# Fitting a minibinder to a HigB toxin

Near the end of the target's chain sits a tryptophan, its broad aromatic ring lying beside a sheet that mixes oily and charged side chains. The target is a HigB family toxin from a type II toxin-antitoxin system in Cyanophyceae, and the binder is a helical protein of 74 residues. Every structure and binding effect here is computed rather than measured.

The target: MRIIKKSRIKEYWEKYPDAEASLITWTKFIENQTWNSPTELSASSIFRPDPVKNLVVFNIGGNKYRLITYIDYTNQIIFIRDFLTHAEYEKNKWKNDAWFNS

The starting binder: SYIDRLVEEAMMLLVELNRGPEGAEQRRVFRRLERRWRELKRWYEENPDYEDRDEIEYLLEAIREALEKARRSQ

Predicted starting complex, target first:
């Protein structure tokens, strides 16, 4: 899959340096994936991708962080939406994303 | 930034077009996406040192293919 805006990944590990190794590994992993559906994506054992309505949530750094994405399966694009601590994720404010219900 | 907003708007329109809108709605989404494609292509050509040029190239091609498919379905 193609990542759009990949530069945001670097911004996230600059803010949270302990996420760098996991974010780099996630990036390489995603670039080798060709998921065609949420069902195929949910079968992945690494990063525990979790489809929540129109967004997909990945675990980064074990349970420390959540990477919020949108996946266009037709065009094989993954769009970076947000990066949250577990505490921030549990507040559900990320569900206000324009793509969540669209 | 201008380019970040342009990318997001183009992605929203691409998703809307892929949902298969009909009639006047399809034509409206098509025309707006076509305009965003031209703006994105102009930015790409005017900014040869942009760090994420490969992402823009990929998005430009994905939009072009969607517009061609939509045109043939009319």
């Amino acid at each position: 899959m193609r990542i759009i805006k990949k530069s945001r990944i670097k911004e996230y590990w600059e803010k949270y340096p302990d996420a760098e190794a996991s974010l780099i590994t996630w990036t390489k992993f995603i670039e080798n994936q060709t998921w065609n559906s949420p069902t195929e994506l949910s079968a992945s054992s690494i990063f525990r991708p979790d489809p929540v309505k129109n967004l997909v949530v990945f675990n980064i750094g074990g349970n420390k962080y959540r990477l919020i994405t949108y996946i266009d399966y037709t065009n094989q694009i993954i769009f970076i939406r947000d990066f949250l601590t577990h505490a921030e994720y549990e507040k559900n404010k990320w569900k206000n994303d324009a793509w969540f219900n669209s | 930034s201008y380019i970040d907003r342009l990318v997001e708007e183009a992605m929203m329109l691409l998703v809307e077009l892929n949902r298969g809108p009909e009639g006047a709605e399809q034509r409206r989404v098509f025309r707006r996406l076509e305009r965003r494609w031209r703006e994105l292509k102009r930015w790409y050509e005017e900014n040869p040192d942009y760090e994420d040029r490969d992402e823009i190239e990929y998005l430009l091609e994905a939009i072009r293919e969607a517009l061609e498919k939509a045109r043939r379905s009319q």

In the starting model, the binder's first helix lies against that tryptophan, the target's Trp99. A binder loop meets the target's Lys5 and Ser7, and the third helix runs past its Arg2, Ile4 and Asn75. Each variant is built on the best design so far, called the reference, and judged against it.

## V7H/D52E

Is V7H/D52E likely to make the binder stickier? No, it is predicted to be far less sticky, with no dependable model of the complex. In the reference, the binder's Val7 grazes the target's Ile4 and Phe79, while loop residue Asp52 hydrogen-bonds to the target's Ser7. Histidine may be too polar for the first spot, or glutamate too long for the second. The starting design remains the reference.

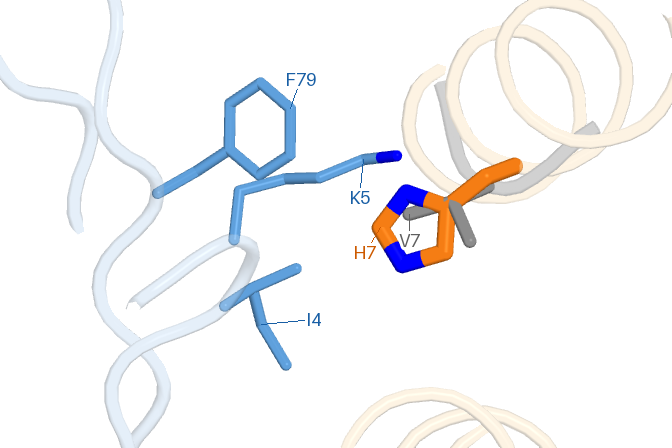
V7H near the target's Ile4, Lys5 and Phe79, with the old side chain gray, the new one orange and target residues blue. In every panel, a dashed line is a polar contact in that particular model; some don't hold up in repeat predictions, and the text doesn't count them.

## M12G/V15L/L59P

Is this variant an improvement over the reference? No, it is a large predicted step backward, and its placement is uncertain. The binder's Met12 and Val15 both rest against the target's Trp99, with Val15 also reaching Tyr70. Glycine removes a side chain there, leucine reshapes another, and proline at 59 could disrupt the third helix. Any of these might be responsible.

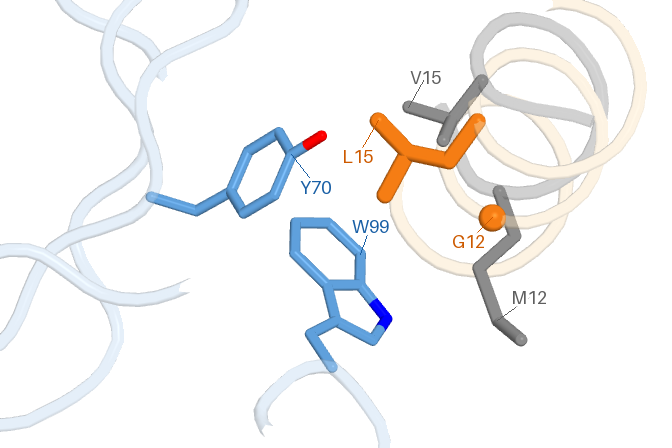
V15L and M12G beside the target's Tyr70 and Trp99.

## M12L/R19M

Does M12L/R19M hurt binding? Yes, it is predicted to, and no reliable pose emerges. The binder's Arg19 normally hydrogen-bonds to the backbone of the target's last residue, Ser102, which a methionine side chain cannot do. Leucine at 12 may also fit the target's Trp99 less well than flexible methionine.

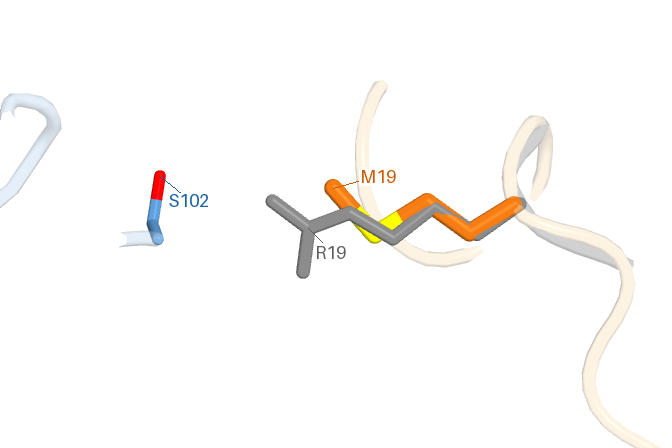
R19M near the target's Ser102, with the variant laid onto the earlier design's pose.

## V15I/N18Q

Is V15I/N18Q likely to make the binder stickier? Yes, the prediction is stickier. The binder's Ile15 keeps valine's contacts with the target's Tyr70 and Trp99 while offering more nonpolar surface. Asn18 only brushes the target's Asp72, Thr74 and Asn75, whereas the longer Gln18 hydrogen-bonds to Asp72 and Asn75. Extra reach plausibly helps at either position. This variant becomes the reference.

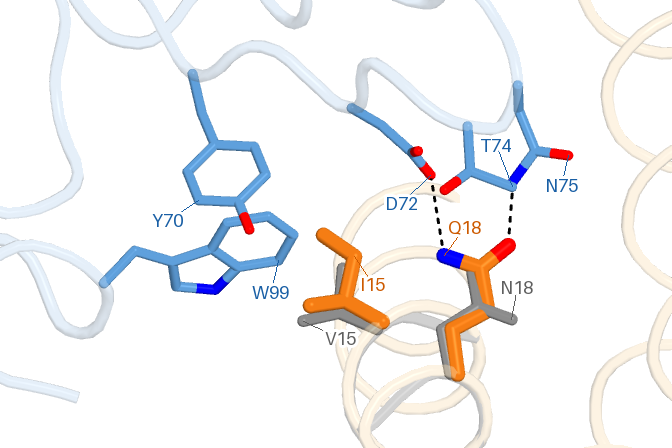
V15I and N18Q with the target's Tyr70, Asp72, Thr74, Asn75 and Trp99.

## E8Q/Y58K

Does E8Q/Y58K improve on the reference? No, predicted binding falls sharply, and the model cannot place the binder with confidence. Glutamine lacks the charge behind the binder's Glu8 salt bridge to the target's Arg81. Binder Tyr58 lies against the target's Arg2 and Ile77 and hydrogen-bonds to the Asn75 backbone, so lysine would trade a useful ring for a positive charge near an arginine.

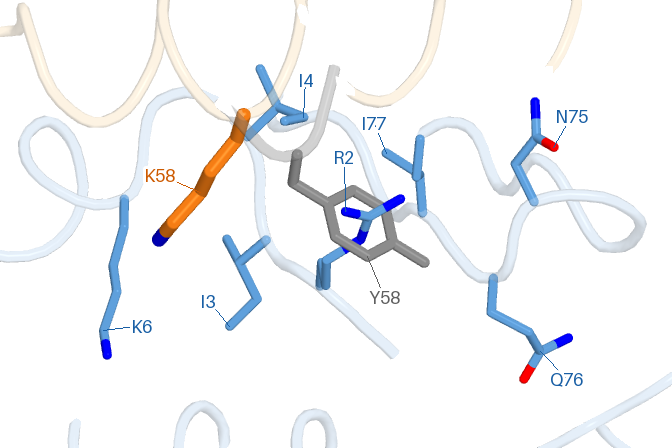
Y58K among target residues including Arg2, Asn75 and Ile77.

## E8K/D52E

Does E8K/D52E hurt binding? Yes, badly, according to the prediction, which again yields no trustworthy pose. Lysine at binder position 8 would turn attraction to the target's Arg81 into repulsion. Glutamate at 52 may also disturb the loop's hydrogen bond to the target's Ser7, though its share of the loss is unknown.

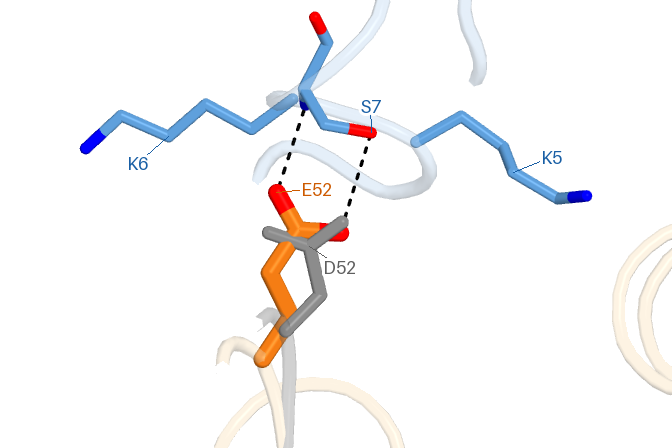
D52E beside the target's Lys5, Lys6 and Ser7.

## E8D/M11L

Is E8D/M11L likely to make the binder stickier? No, it is expected to be less sticky. Locally, little looks amiss: the binder's Asp8 keeps the salt bridge to the target's Arg81 and adds one to Lys5, and Leu11 touches the target's Phe79 and Trp99 as Met11 does. Elsewhere, binder Asp4 loses its salt bridge to the target's Lys5, and Gln18 loses its hydrogen bonds. Perhaps branched leucine shifts the helix. The V15I/N18Q design stays the reference.

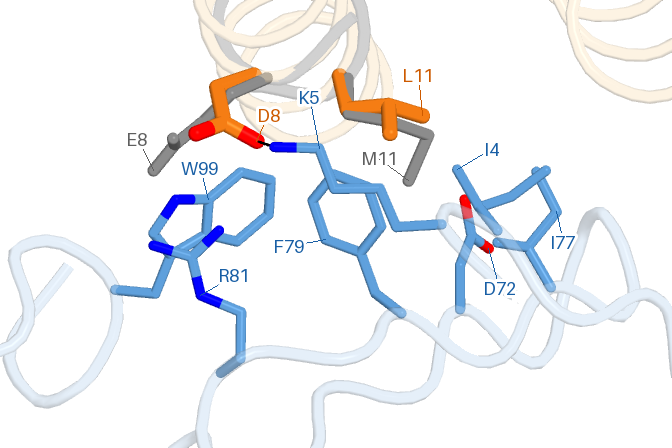
M11L and E8D with target residues including Lys5, Phe79, Arg81 and Trp99.

## M12F/V29I

Is M12F/V29I an improvement? No, the prediction puts it on par. The binder's Phe12 takes over methionine's contact with the target's Trp99 and also reaches Ser102. Position 29, in the second helix, makes no lasting target contact with either side chain. An aromatic ring at 12 therefore seems tolerated, but neither mutation is kept.

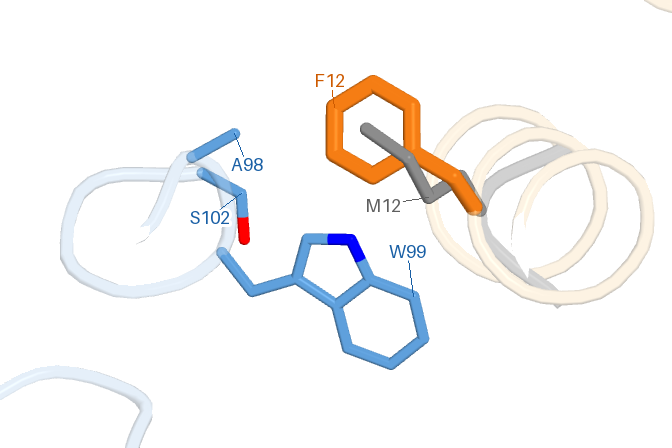
M12F beside the target's Ala98, Trp99 and Ser102.

## M11G/E55D

Does M11G/E55D hurt binding? No, it is predicted to help greatly. The binder's Glu55 lies against the target's Ile4 and Lys5, whereas the shorter Asp55 forms a salt bridge with Arg2 and retains the hydrogen bond to the Lys6 backbone. The binder's loop also gains contacts, Tyr50 and Asp52 with the target's Lys5 and Glu51 with its Ser7.

Gly11, meanwhile, gives up most of methionine's contact with the target's Phe79 and Trp99. Removing bulk may let the binder settle more comfortably, but the two mutations' effects cannot be separated. This is the new reference.

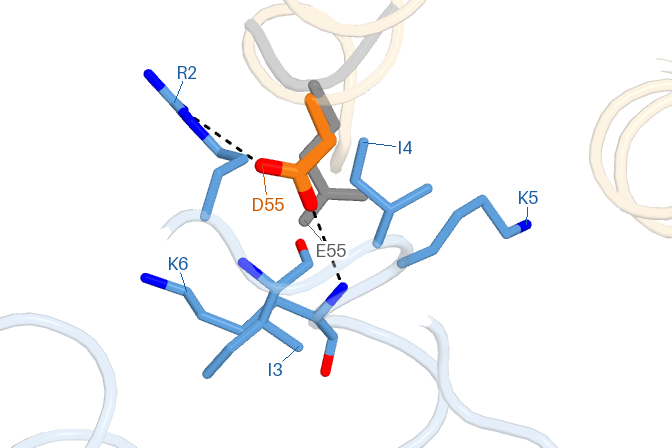
E55D along the target's Arg2, Ile3, Ile4, Lys5 and Lys6.

## Q18E/I56Q

Is Q18E/I56Q likely to make the binder stickier? No, the computed outcome is weaker binding. The binder's Glu18 still hydrogen-bonds to the target's Asn75, but it puts a negative charge beside Asp72, to which glutamine could donate a hydrogen bond. Position 56 stays at the fringe of the interface, so repulsion at 18 is the likelier cause.

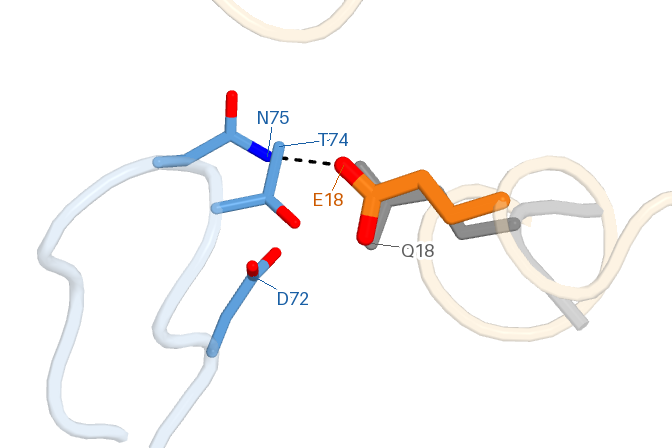
Q18E facing the target's Asp72, Thr74 and Asn75.

## Y50Q/D52K/A62N

Is this variant better than the reference? No, it is predicted to be much worse. The binder's Gln50 loses tyrosine's hold on the target's Lys5. Lys52 finds a salt bridge with the target's Glu11 but abandons aspartate's contacts with Lys5 and Ser7, and binder Asp55 loses its bridge to the target's Arg2. Asn62 adds contact with the target's Ile77, yet the gains apparently cannot replace the loop's original fit.

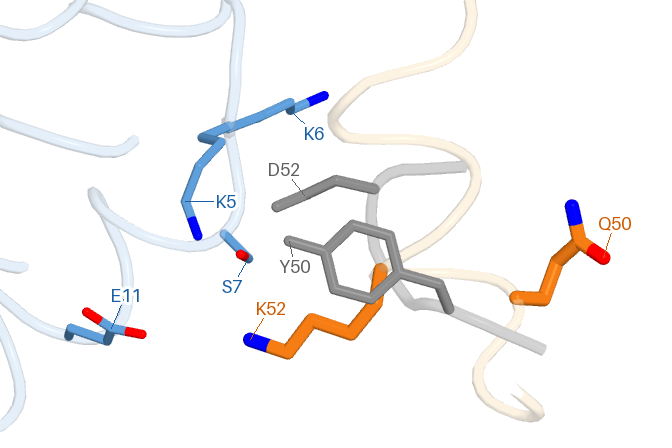
D52K and Y50Q near the target's Lys5, Lys6, Ser7 and Glu11.

## M12R/A62I

Does M12R/A62I hurt binding? Yes, the model expects it to. In this reference, the binder's Met12 touches the target's Ala98 and Trp99, while Arg12 keeps only Trp99. Ile62 meets the target's Asn75 as alanine does, but nearby binder Tyr58 loses its hydrogen bond to that residue's backbone. Charge at 12 or bulk at 62 could be the cost.

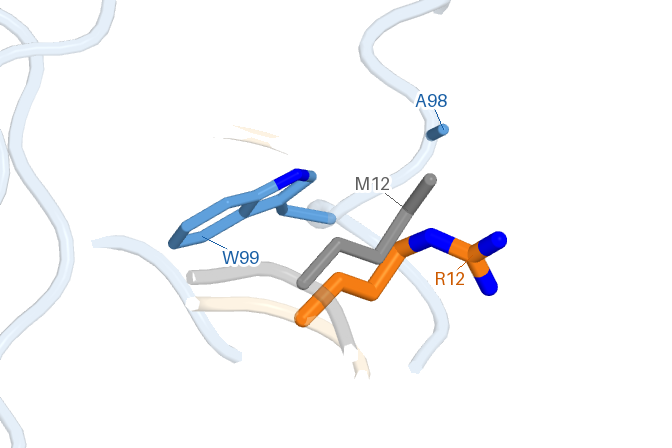
M12R beside the target's Ala98 and Trp99.

## R19K/A62V

Is R19K/A62V likely to make the binder stickier? No, probably less sticky. The binder's Lys19 preserves the hydrogen bond to the target's Ser102 backbone but lacks arginine's broader contact with that residue. Val62 reaches the target's Ile77 as well as Asn75, while binder Leu59 comes away from the target's Ile4. A larger residue at 62 may nudge the third helix out of place.

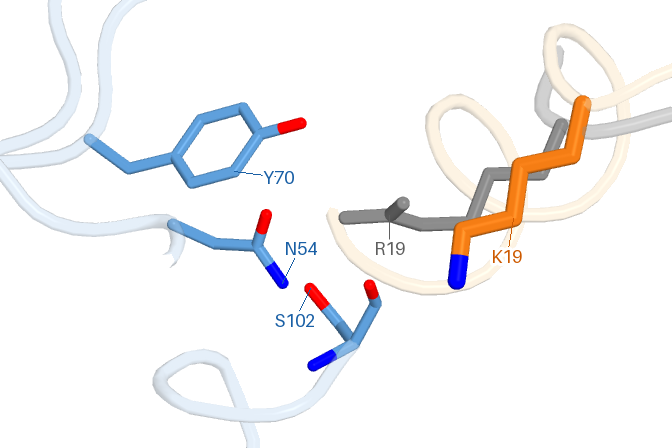
R19K near the target's Asn54, Tyr70 and Ser102.

## M12I/D55R

Does M12I/D55R improve on the reference? No, it is a major predicted setback, with no convincing pose. Arginine at binder position 55 would replace the salt bridge to the target's Arg2 with like charges, close to its Lys5 and Lys6 as well. That is a plausible cause, although isoleucine at 12 may also sit poorly against the target's Trp99.

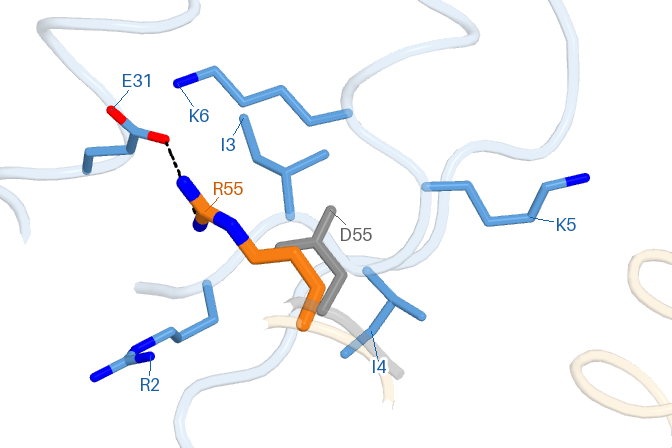
D55R among target residues including Arg2, Lys5 and Lys6.

## E8K/Q18L/L59M

Does E8K/Q18L/L59M hurt binding? Yes, the predicted loss is large. The binder's Lys8 sits close to the target's Arg81, positive against positive, where glutamate makes a salt bridge. Leu18 touches the target's Thr74 but cannot hydrogen-bond to Asp72 or Asn75. Met59 keeps leucine's contacts with the target's Ile4 and Phe79, making it the least obvious suspect.

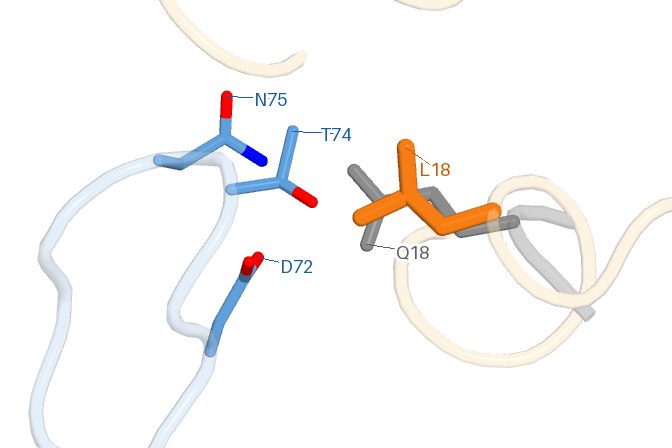
Q18L facing the target's Asp72, Thr74 and Asn75.

## I3Q/G11D

Is I3Q/G11D likely to make the binder stickier? No, it is expected to be much less sticky. The binder's Gln3 gains a hydrogen bond to the target's Lys5, which isoleucine only skims. Asp11, however, presses a carboxylate against the target's Phe79, where glycine leaves room. Stripping water from a charge beside a nonpolar ring is costly and probably outweighs the new bond.

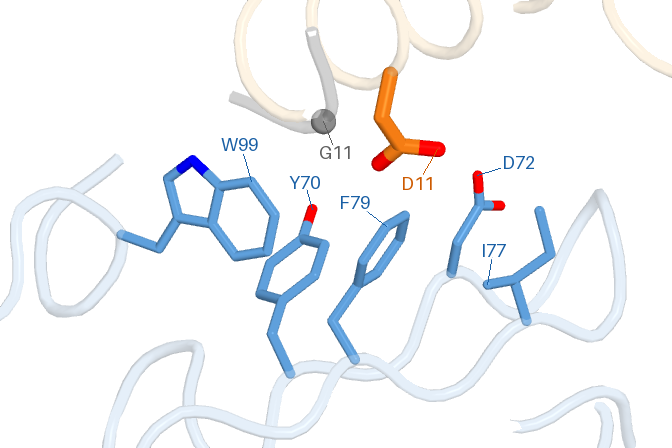
G11D among the target's Tyr70, Asp72, Ile77, Phe79 and Trp99.

## D52E/Y58M

Is D52E/Y58M an improvement? No, it is modelled as a big step backward. The binder's Glu52 still hydrogen-bonds to the target's Ser7 but no longer nestles against Lys5 and Ser7. Met58 keeps contact with the target's Arg2 and Ile77 and adds Ile4, but lacks tyrosine's hydrogen bond to the Asn75 backbone. Binder Gln18 loses its hydrogen bonds too, suggesting a wider shift. Every variant carrying D52E fares poorly, though none tests it alone.

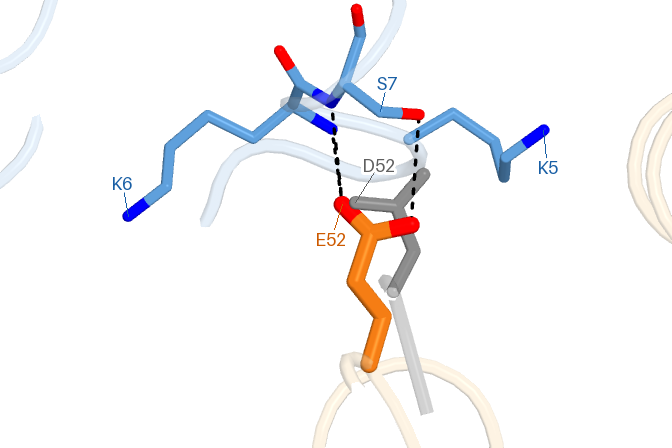
D52E alongside the target's Lys5, Lys6 and Ser7.

## E8D/M12F/A62S

Does E8D/M12F/A62S hurt binding? No, it is predicted to help. The binder's Asp8 gives up glutamate's contact with the target's Trp99 but forms salt bridges with both Arg8 and Arg81, and binder Asp4 also pairs with that Arg8. Phe12 covers the target's Ala98, Trp99 and Ser102, while small Ser62 stays against its Asn75.

E8D appears earlier in a losing variant and M12F in a neutral one, both before M11G/E55D. The benefit may depend on that background or on Ser62. This variant becomes the reference.

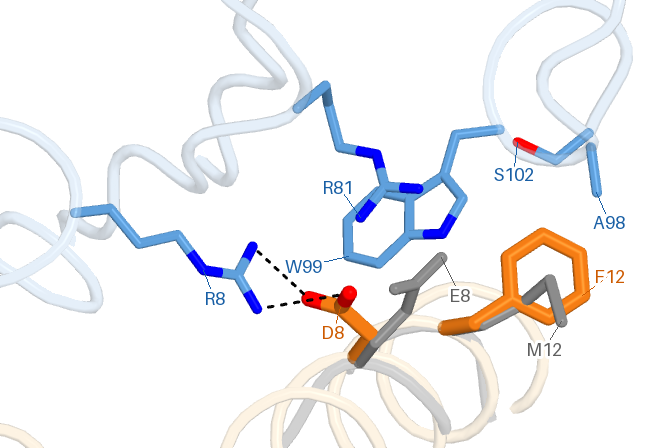
M12F and E8D with the target's Arg8, Arg81, Ala98, Trp99 and Ser102.

## The resulting design

That last variant is the best overall. It carries E8D/M11G/M12F/V15I/N18Q/E55D/A62S, has a confidently modelled interface and is predicted to bind far better than the starting design.

Its sequence: SYIDRLVDEAGFLLIELQRGPEGAEQRRVFRRLERRWRELKRWYEENPDYEDRDDIEYLLESIREALEKARRSQ

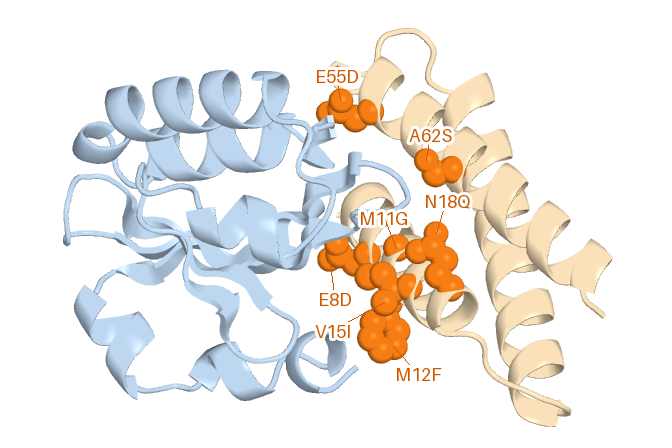
The whole final complex, with the target pale blue, the binder pale orange and side chains that differ from the start as orange spheres.

## What this target wants

The predictions favor acidic binder residues facing the target's positive charges: position 8 toward Arg8 and Arg81, position 4 toward Lys5 and Arg8, position 52 toward Lys5 and Ser7, and position 55 toward Arg2 and Lys6. Aspartate fills all of these in the best design.

Around the target's Trp99, they favor nonpolar side chains, with phenylalanine or methionine at binder position 12 and isoleucine at 15, alongside glycine at 11. Leucine at 59 covers the target's Ile4 and Phe79.

At the edges, the favored binder residues supply hydrogen bonds: neutral Gln18 to the target's Asp72 and Asn75, Arg19 to Tyr70 and Ser102, Tyr50 to Lys5, and Tyr58 to the Asn75 backbone. Position 62 does best small, as alanine or serine.

The predictions disfavor positive charge at binder positions 8, 52 and 55, negative charge at 11 and 18, glutamate at 52, and replacing Arg19 or either interface tyrosine. Since every variant changes several residues at once, these preferences remain inferences from combinations.